# A nanobody against a Gimesia DUF3349 protein

How do you cover a surface where greasy side chains sit right beside charged ones? Hydrophobic groups gain from shedding water, while a buried charge usually needs a partner. That is the problem posed by this largely helical site on a DUF3349 domain-containing protein from Gimesia.

Here is the target: MLPSELASTYRLLKRSFPNGIDEGDLVSLFALLYQEGEMSIRTITQVAAEWQNRPAVDFLPLVDRAMSVDLVSDTTAHRLREILNQSGYQEWLSEE

And here is our starting nanobody: EVQLVESGGGVVQPGGSLRLSCAASGFTSTPDFMYWYRQAAGIERELIASIDTGGSTYYVDSVKGRFTISRDNSENTMYLQMNSLRAEDTGLYYCATYLDYGSKSLKVWGQGTLVTVSS

Here is the predicted structure of the unmutated complex.
């Protein structure tokens, strides 16, 4: 069960990817959440576990790699940001 | 001052076993996730296993069935039981974790313990 403060992140991801996401895109998605969204490793793995219905530990290698992704050069991250933007990503980023 | 200190490395023959330990100190709370990495000469460190506070585990395919990660949360210590060792397992073994620091997570590394598998 997600804490209430993560529910908006969960809803953003469900809206953005209603048919799921390719496994290969997760590192870039997590890089956006970590580097732009300022989410911790713990909160990213919590929301990913609920969203993907998988144990949080399965996401640790991906989030570990996400910390060092260069978002400027990562074309997958650019594509995913566009998808997120269509579902309220910029408003989500500005919320405190 | 947070620290991770690995121990248990050594020289072992192929097919042998070693048990590595990682003692964590200076943490204000039990780390959510702990990791084992290894680094062979001339190669980047690779994640080989991870464990959360509840004991859920992840392993890369090359060590599945041979290595077992475990942790003792009351002692803030993590272990790696390595069985059926092979020459390709030779390398420096590091433990790591994240320390939350505001909205950032900082990776904390140990200094590494050397495992040599040779006949």
């Amino acid at each position: 069960m997600l804490p209430s403060e993560l529910a908006s992140t969960y809803r953003l991801l469900k809206r953005s990817f209603p048919n799921g996401i390719d496994e290969g895109d997760l590192v870039s998605l997590f890089a956006l959440l970590y580097q732009e969204g300022e989410m911790s490793i713990r909160t990213i793995t919590q929301v990913a576990a609920e969203w993907q219905n998988r144990p949080a530990v399965d996401f640790l290698p991906l989030v570990d790699r996400a910390m060092s992704v260069d978002l400027v050069s990562d074309t997958t991250a650019h594509r995913l940001r566009e998808i997120l933007n269509q579902s309220g990503y910029q408003e989500w980023l500005s919320e405190e | 001052e947070v620290q991770l200190v690995e121990s248990g490395g050594g020289v072992v023959q192929p097919g042998g076993s070693l048990r590595l330990s990682c003692a964590a100190s200076g943490f204000t709370s039990t780390p959510d996730f702990m990791y084992w990495y290894r680094q062979a000469a001339g190669i980047e460190r690779e994640l080989i296993a991870s464990i959360d506070t509840g004991g859920s585990t992840y392993y890369v395919d090359s060590v599945k069935g041979r290595f077992t990660i475990s942790r003792d949360n009351s002692e803030n210590t993590m272990y790696l039981q390595m069985n059926s060792l092979r020459a390709e397992d030779t390398g420096l073994y590091y433990c790591a974790t994240y320390l939350d620091y505001g909205s950032k997570s900082l990776k904390v590394w140990g200094q590494g313990t050397l495992v040599t598998v040779s006949s």

All structures and outcomes here are computed, and no experiment supports any statement about binding. Residues are numbered sequentially along each chain, without an antibody numbering scheme. Each candidate makes one edit to the reference, the best design so far, and is compared with it.

## The loops around target Arg42 and Val57

We begin in CDR3 with D100E, and predicted affinity rises. The binder's Asp100 only grazes target Ser40 and Arg42. Glutamate hydrogen-bonds to Ser40 and the Arg42 backbone and rests against Arg42, probably thanks to its extra methylene. Binder Asp52 also picks up target Val57. This becomes the reference.

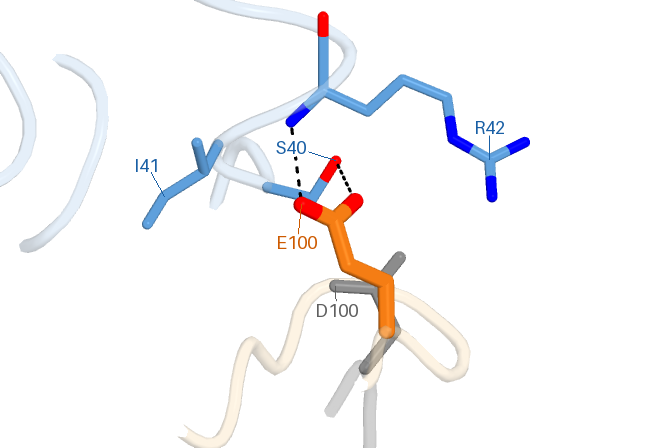
D100E beside target Ser40, Ile41 and Arg42, with the old side chain gray, the new one orange and target residues blue. Here and below, any dashes link polar atoms that lie close in one sampled model; the description keeps to bonds found in a majority of the models.

S56G, in CDR2, leaves the prediction about level. Glycine gives up most of serine's contact with target Val57, while binder Phe33 gains target Ile41. The serine seems to contribute little, but it stays.

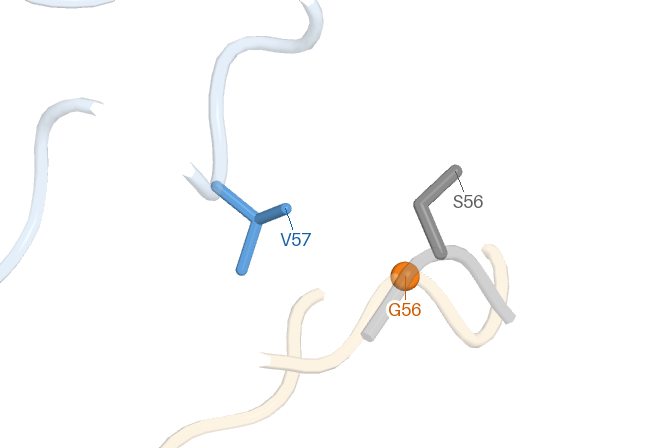
S56G next to target Val57.

In CDR1, D32R comes out far behind in the prediction. Asp32 forms a salt bridge with target Arg42, and the arginine variant has no reliable bound model. Two facing positive charges are the likely trouble.

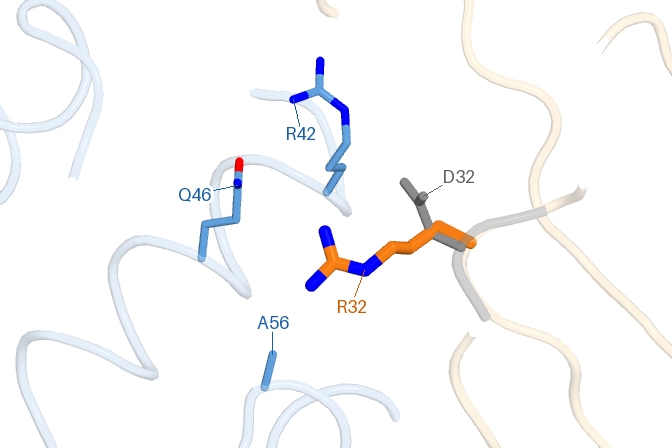
D32R with target Arg42, Gln46 and Ala56.

At the same position, D32W roughly ties with the reference. The salt bridge goes, but tryptophan still lies against target Arg42, and an aromatic face beside a cation may compensate. We keep aspartate.

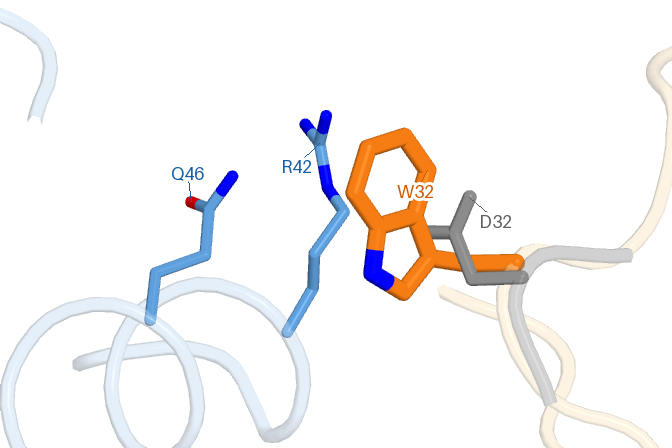
D32W near target Arg42 and Gln46.

Next door, F33Y is predicted to strengthen binding. Phenylalanine touches target Thr45, Ala56, Val57 and Leu60, whereas tyrosine retains only Thr45 and Leu60, so the contacts don't explain the gain. Tyr33 joins Glu100 in the reference.

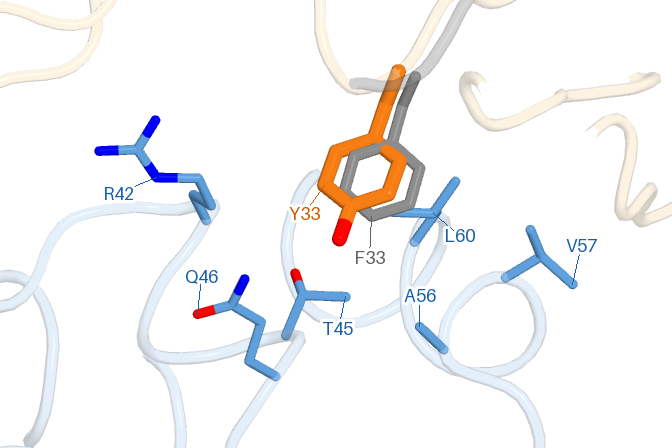
F33Y among target Arg42, Thr45, Ala56, Val57 and Leu60.

Back in CDR2, T57A is superior by the score. Both threonine and alanine merely brush target Val57, and binder Tyr35 loses its contact with target Leu60. Again the cause is unclear, and Ala57 is carried forward.

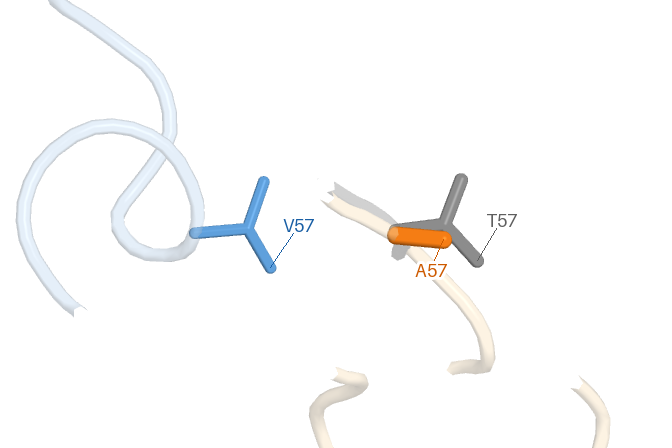
The binder edit T57A beside target Val57.

## CDR3 and the target's charged side chains

Now take Y98F in CDR3: predicted affinity falls sharply. The ring still sits against target Ile41 and Met67, but the hydrogen bond to target Asp64 is gone. New contacts from binder Tyr33 and Tyr35 fail to make up for it. The hydroxyl appears crucial, perhaps because a carboxylate within an interface needs hydrogen-bond donors.

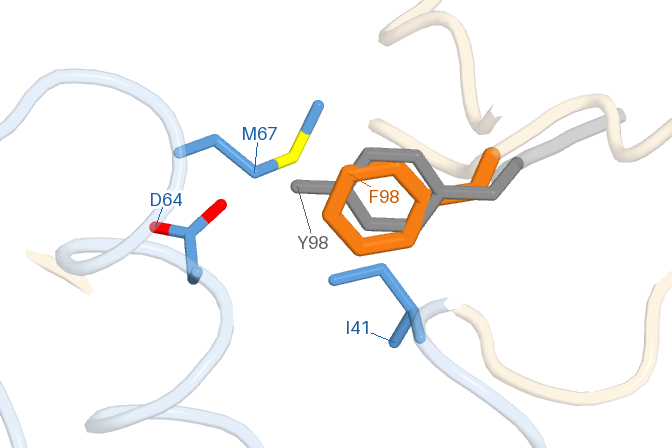
Y98F with target Ile41, Asp64 and Met67.

Returning to CDR1, D32L is inferior by the score. Leucine keeps touching target Arg42 but cannot form aspartate's salt bridge. Since tryptophan was tolerated on an earlier reference, we can infer that this arginine prefers an acid or a broad aromatic ring to an aliphatic neighbor.

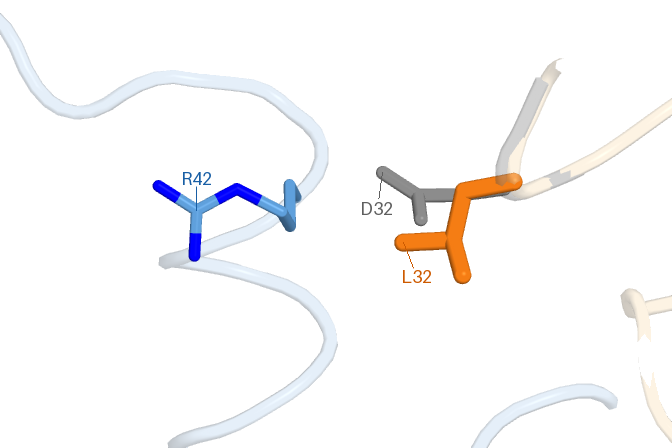
D32L facing target Arg42.

S105I, in CDR3, is predicted to weaken binding greatly. Ser105 nestles against target Ile41, hydrogen-bonds to that residue's backbone, and uses its own backbone to bond with target Tyr34. The variant cannot be placed with confidence. Isoleucine lacks the hydroxyl and may also be too bulky.

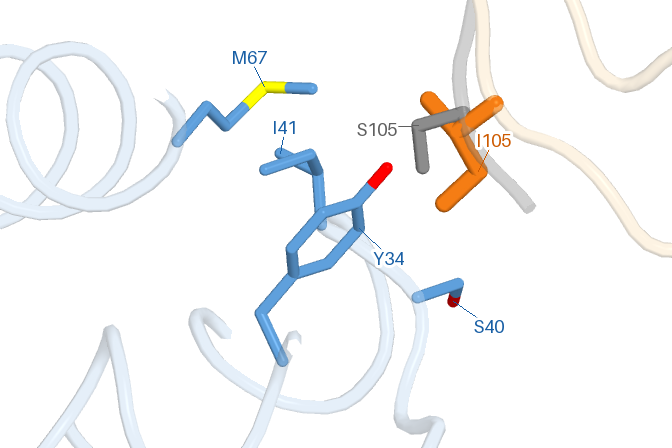
S105I laid onto the reference pose, with target Tyr34, Ser40, Ile41 and Met67.

Further along CDR3, K107Y comes out far behind in the prediction. Lysine makes a salt bridge to target Asp64, and with tyrosine no convincing complex emerges. As with Y98F, depriving Asp64 of a partner looks costly.

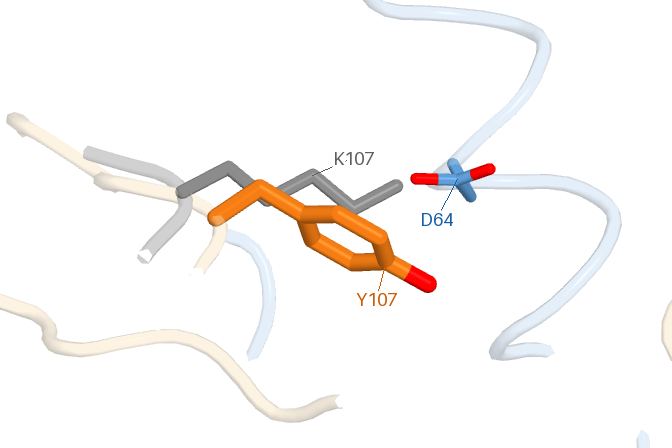
K107Y opposite target Asp64.

## The target's Pro61 patch and Ser40 loop

With Y58M in CDR2, predicted affinity falls. Methionine meets target Val57 and Pro61 just as tyrosine does, and binder Tyr35 regains target Leu60. The contacts offer no clear reason, though holding a flexible chain still may carry a cost.

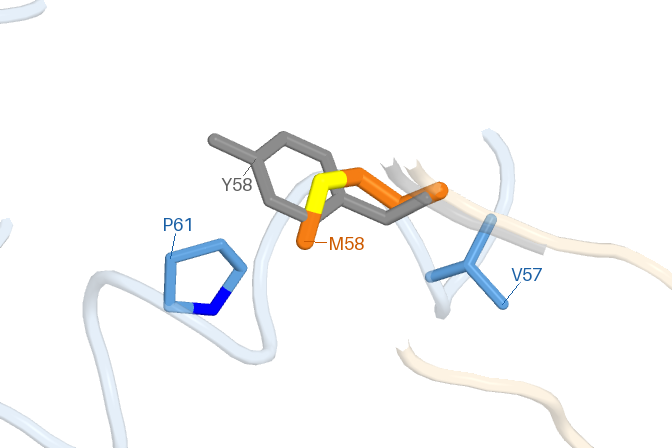
Y58M by target Val57 and Pro61.

E100L, in CDR3, is far inferior by the score. Glutamate hydrogen-bonds to target Ser40 and the Arg42 backbone, which a leucine side chain cannot do, and the variant's placement is uncertain. This polar spot seems a poor home for hydrocarbon.

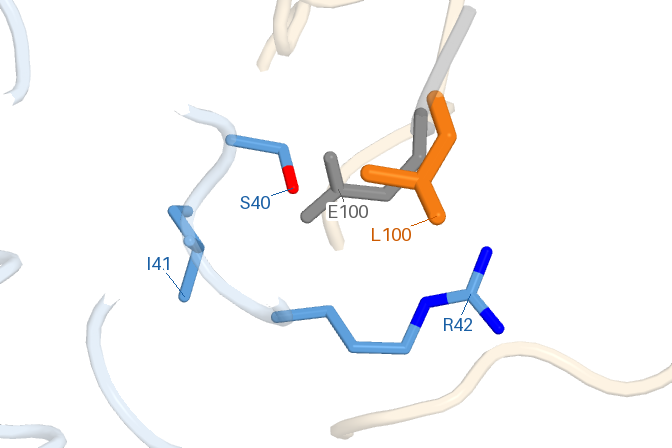
E100L alongside target Ser40, Ile41 and Arg42.

In CDR2 again, Y58I comes out ahead in the prediction. Isoleucine keeps target Val57 and Pro61 and adds target Asp58, so its compact, branched shape may fit better than tyrosine or methionine. Elsewhere, binder Tyr35 now meets target Leu60 and Asp64, while binder Asp52 leaves Val57 and Glu100 loses its bond to the target's Arg42 backbone. Ile58 enters the reference.

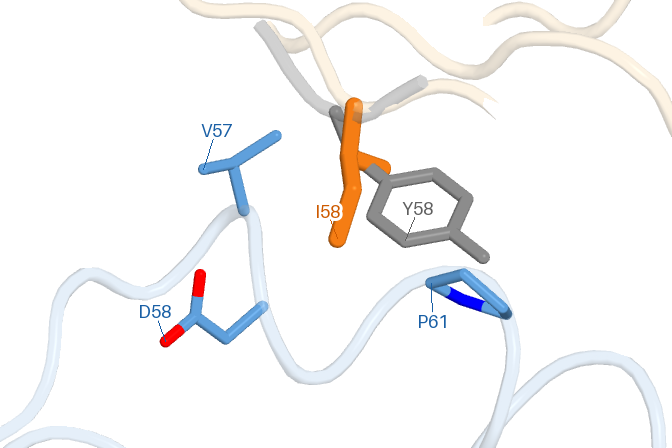
Y58I with target Val57, Asp58 and Pro61.

## Around target Leu60 and Asp64

Consider Y98R in CDR3, which is predicted to weaken binding severely. Tyrosine lies against target Ile41, Asp64 and Met67 and hydrogen-bonds to Asp64. Arginine could in principle pair with that acid, yet it yields no dependable complex. Together with Y98F, this suggests that the position needs both ring and hydroxyl.

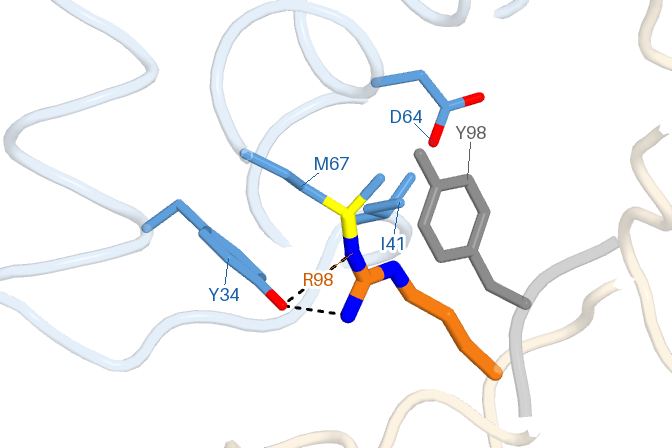
Y98R amid target Tyr34, Ile41, Asp64 and Met67.

Y35F, in CDR1, is inferior by the score. Tyrosine contacts target Leu60 and Asp64, while phenylalanine scarcely reaches Leu60. The hydroxyl probably helps fill the space, although it shows no hydrogen bond to the target.

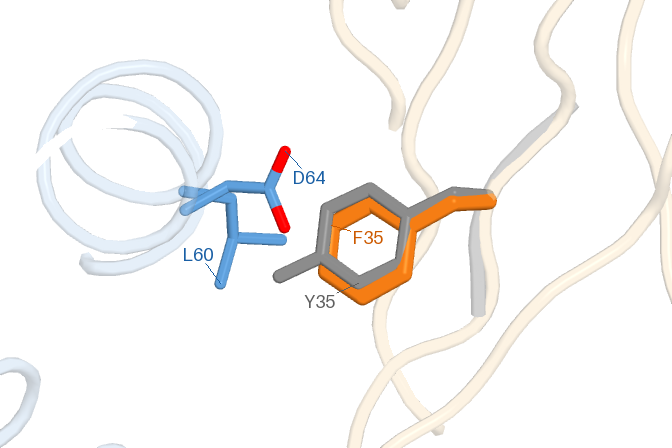
Y35F near target Leu60 and Asp64.

For Y33I in the same loop, predicted affinity falls steeply. In the current reference Tyr33 spans target Ile41, Arg42, Thr45 and Leu60, and the isoleucine variant finds no trustworthy binding mode. Bridging those residues may take a large ring.

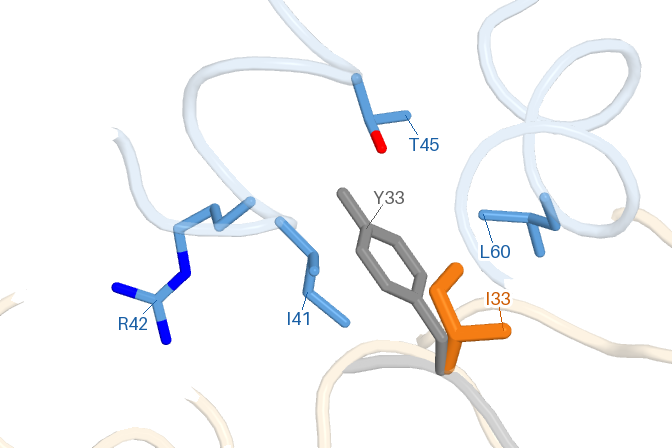
Y33I laid onto the reference pose, with target Ile41, Arg42, Thr45 and Leu60.

S50Y, in CDR2, ends up far behind in the prediction. Serine touches only target Leu60, while tyrosine adds Val57, Pro61 and a hydrogen bond to the Val57 backbone. Binder Ser103 gains hydrogen bonds too. But binder Tyr33, Tyr35 and Ser56 lose target Thr45, Asp64 and Val57, respectively. The larger side chain may gain its contacts by disturbing its neighbors' fit.

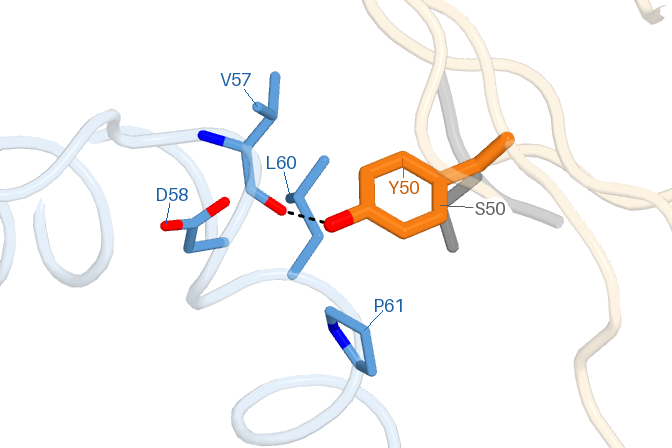
S50Y beside target Val57, Asp58, Leu60 and Pro61.

## The target loop from Glu38 to Ser40

In CDR3, E100N is predicted to weaken binding by a wide margin, and no credible bound arrangement is found. Glu100 now only skims target Ser40, Ile41 and Arg42, so direct contacts don't account for this. Its length, or its negative charge near Arg42, may still matter.

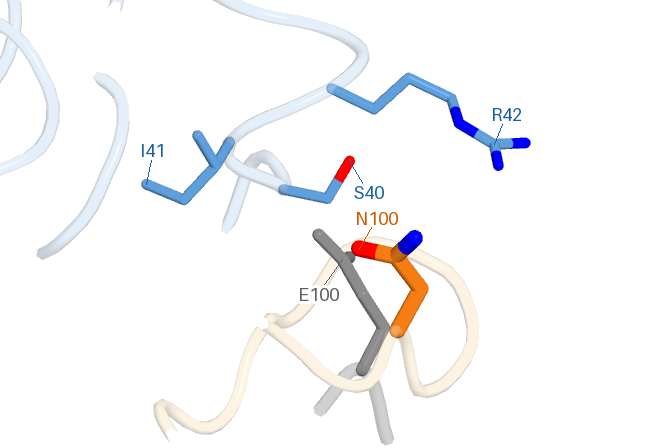
E100N by target Ser40, Ile41 and Arg42.

With S103R, also in CDR3, predicted affinity is essentially unchanged. Arginine keeps serine's contact with target Glu38 and adds a salt bridge to target Glu96, and binder Glu100 recovers its bond to the Arg42 backbone. The new ion pair may only just repay the cost of shedding water. Ser103 stays.

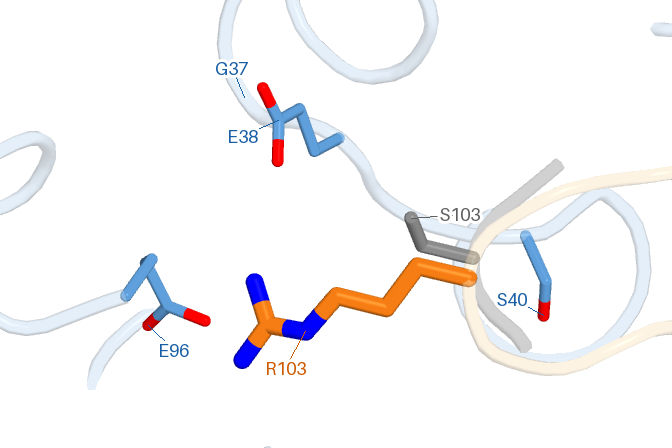
S103R with target Gly37, Glu38, Ser40 and Glu96.

## The whole interface

The best design is D100E+F33Y+T57A+Y58I. It comes out far ahead of the start in the prediction, and its interface is modelled with confidence.

Its sequence is: EVQLVESGGGVVQPGGSLRLSCAASGFTSTPDYMYWYRQAAGIERELIASIDTGGSAIYVDSVKGRFTISRDNSENTMYLQMNSLRAEDTGLYYCATYLEYGSKSLKVWGQGTLVTVSS

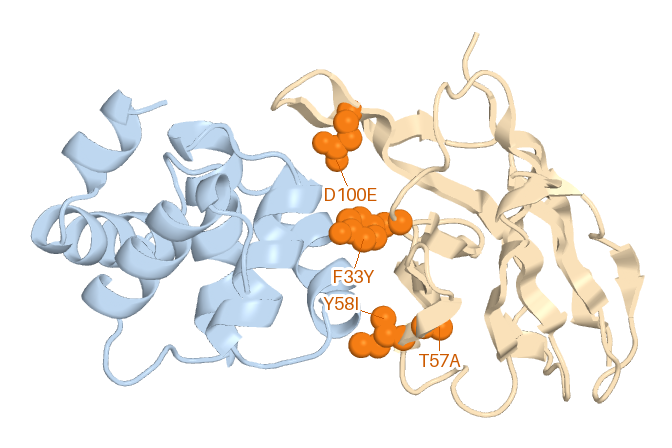
The final complex, with the target pale blue, the binder pale orange and side chains that differ from the start as orange spheres.

So what does this target want? The predictions favor polar partners for its Asp64: a tyrosine at binder position 98, which also covers target Ile41 and Met67, and a lysine at 107. Binder Tyr35 is preferred to phenylalanine nearby. In the binder's framework, Tyr37 bonds to Asp64 and Leu47 touches Pro61, though neither was varied.

Over the target's hydrophobic surface, they favor shapes that fit: tyrosine at binder position 33, isoleucine at 58, and small residues at 50, 57 and 105, where serine also bonds to the target backbone. Near target Arg42, they favor glutamate at binder position 100 and aspartate at 32, with tryptophan tolerated at the latter. Binder positions 56 and 103 accept the substitutions tried.

The predictions argue against putting a positive charge opposite Arg42, removing a partner from Asp64, swapping binder Glu100 for a neutral residue, giving up the ring at 33, or adding bulk at 50 or 105, even when that bulk brings extra contacts.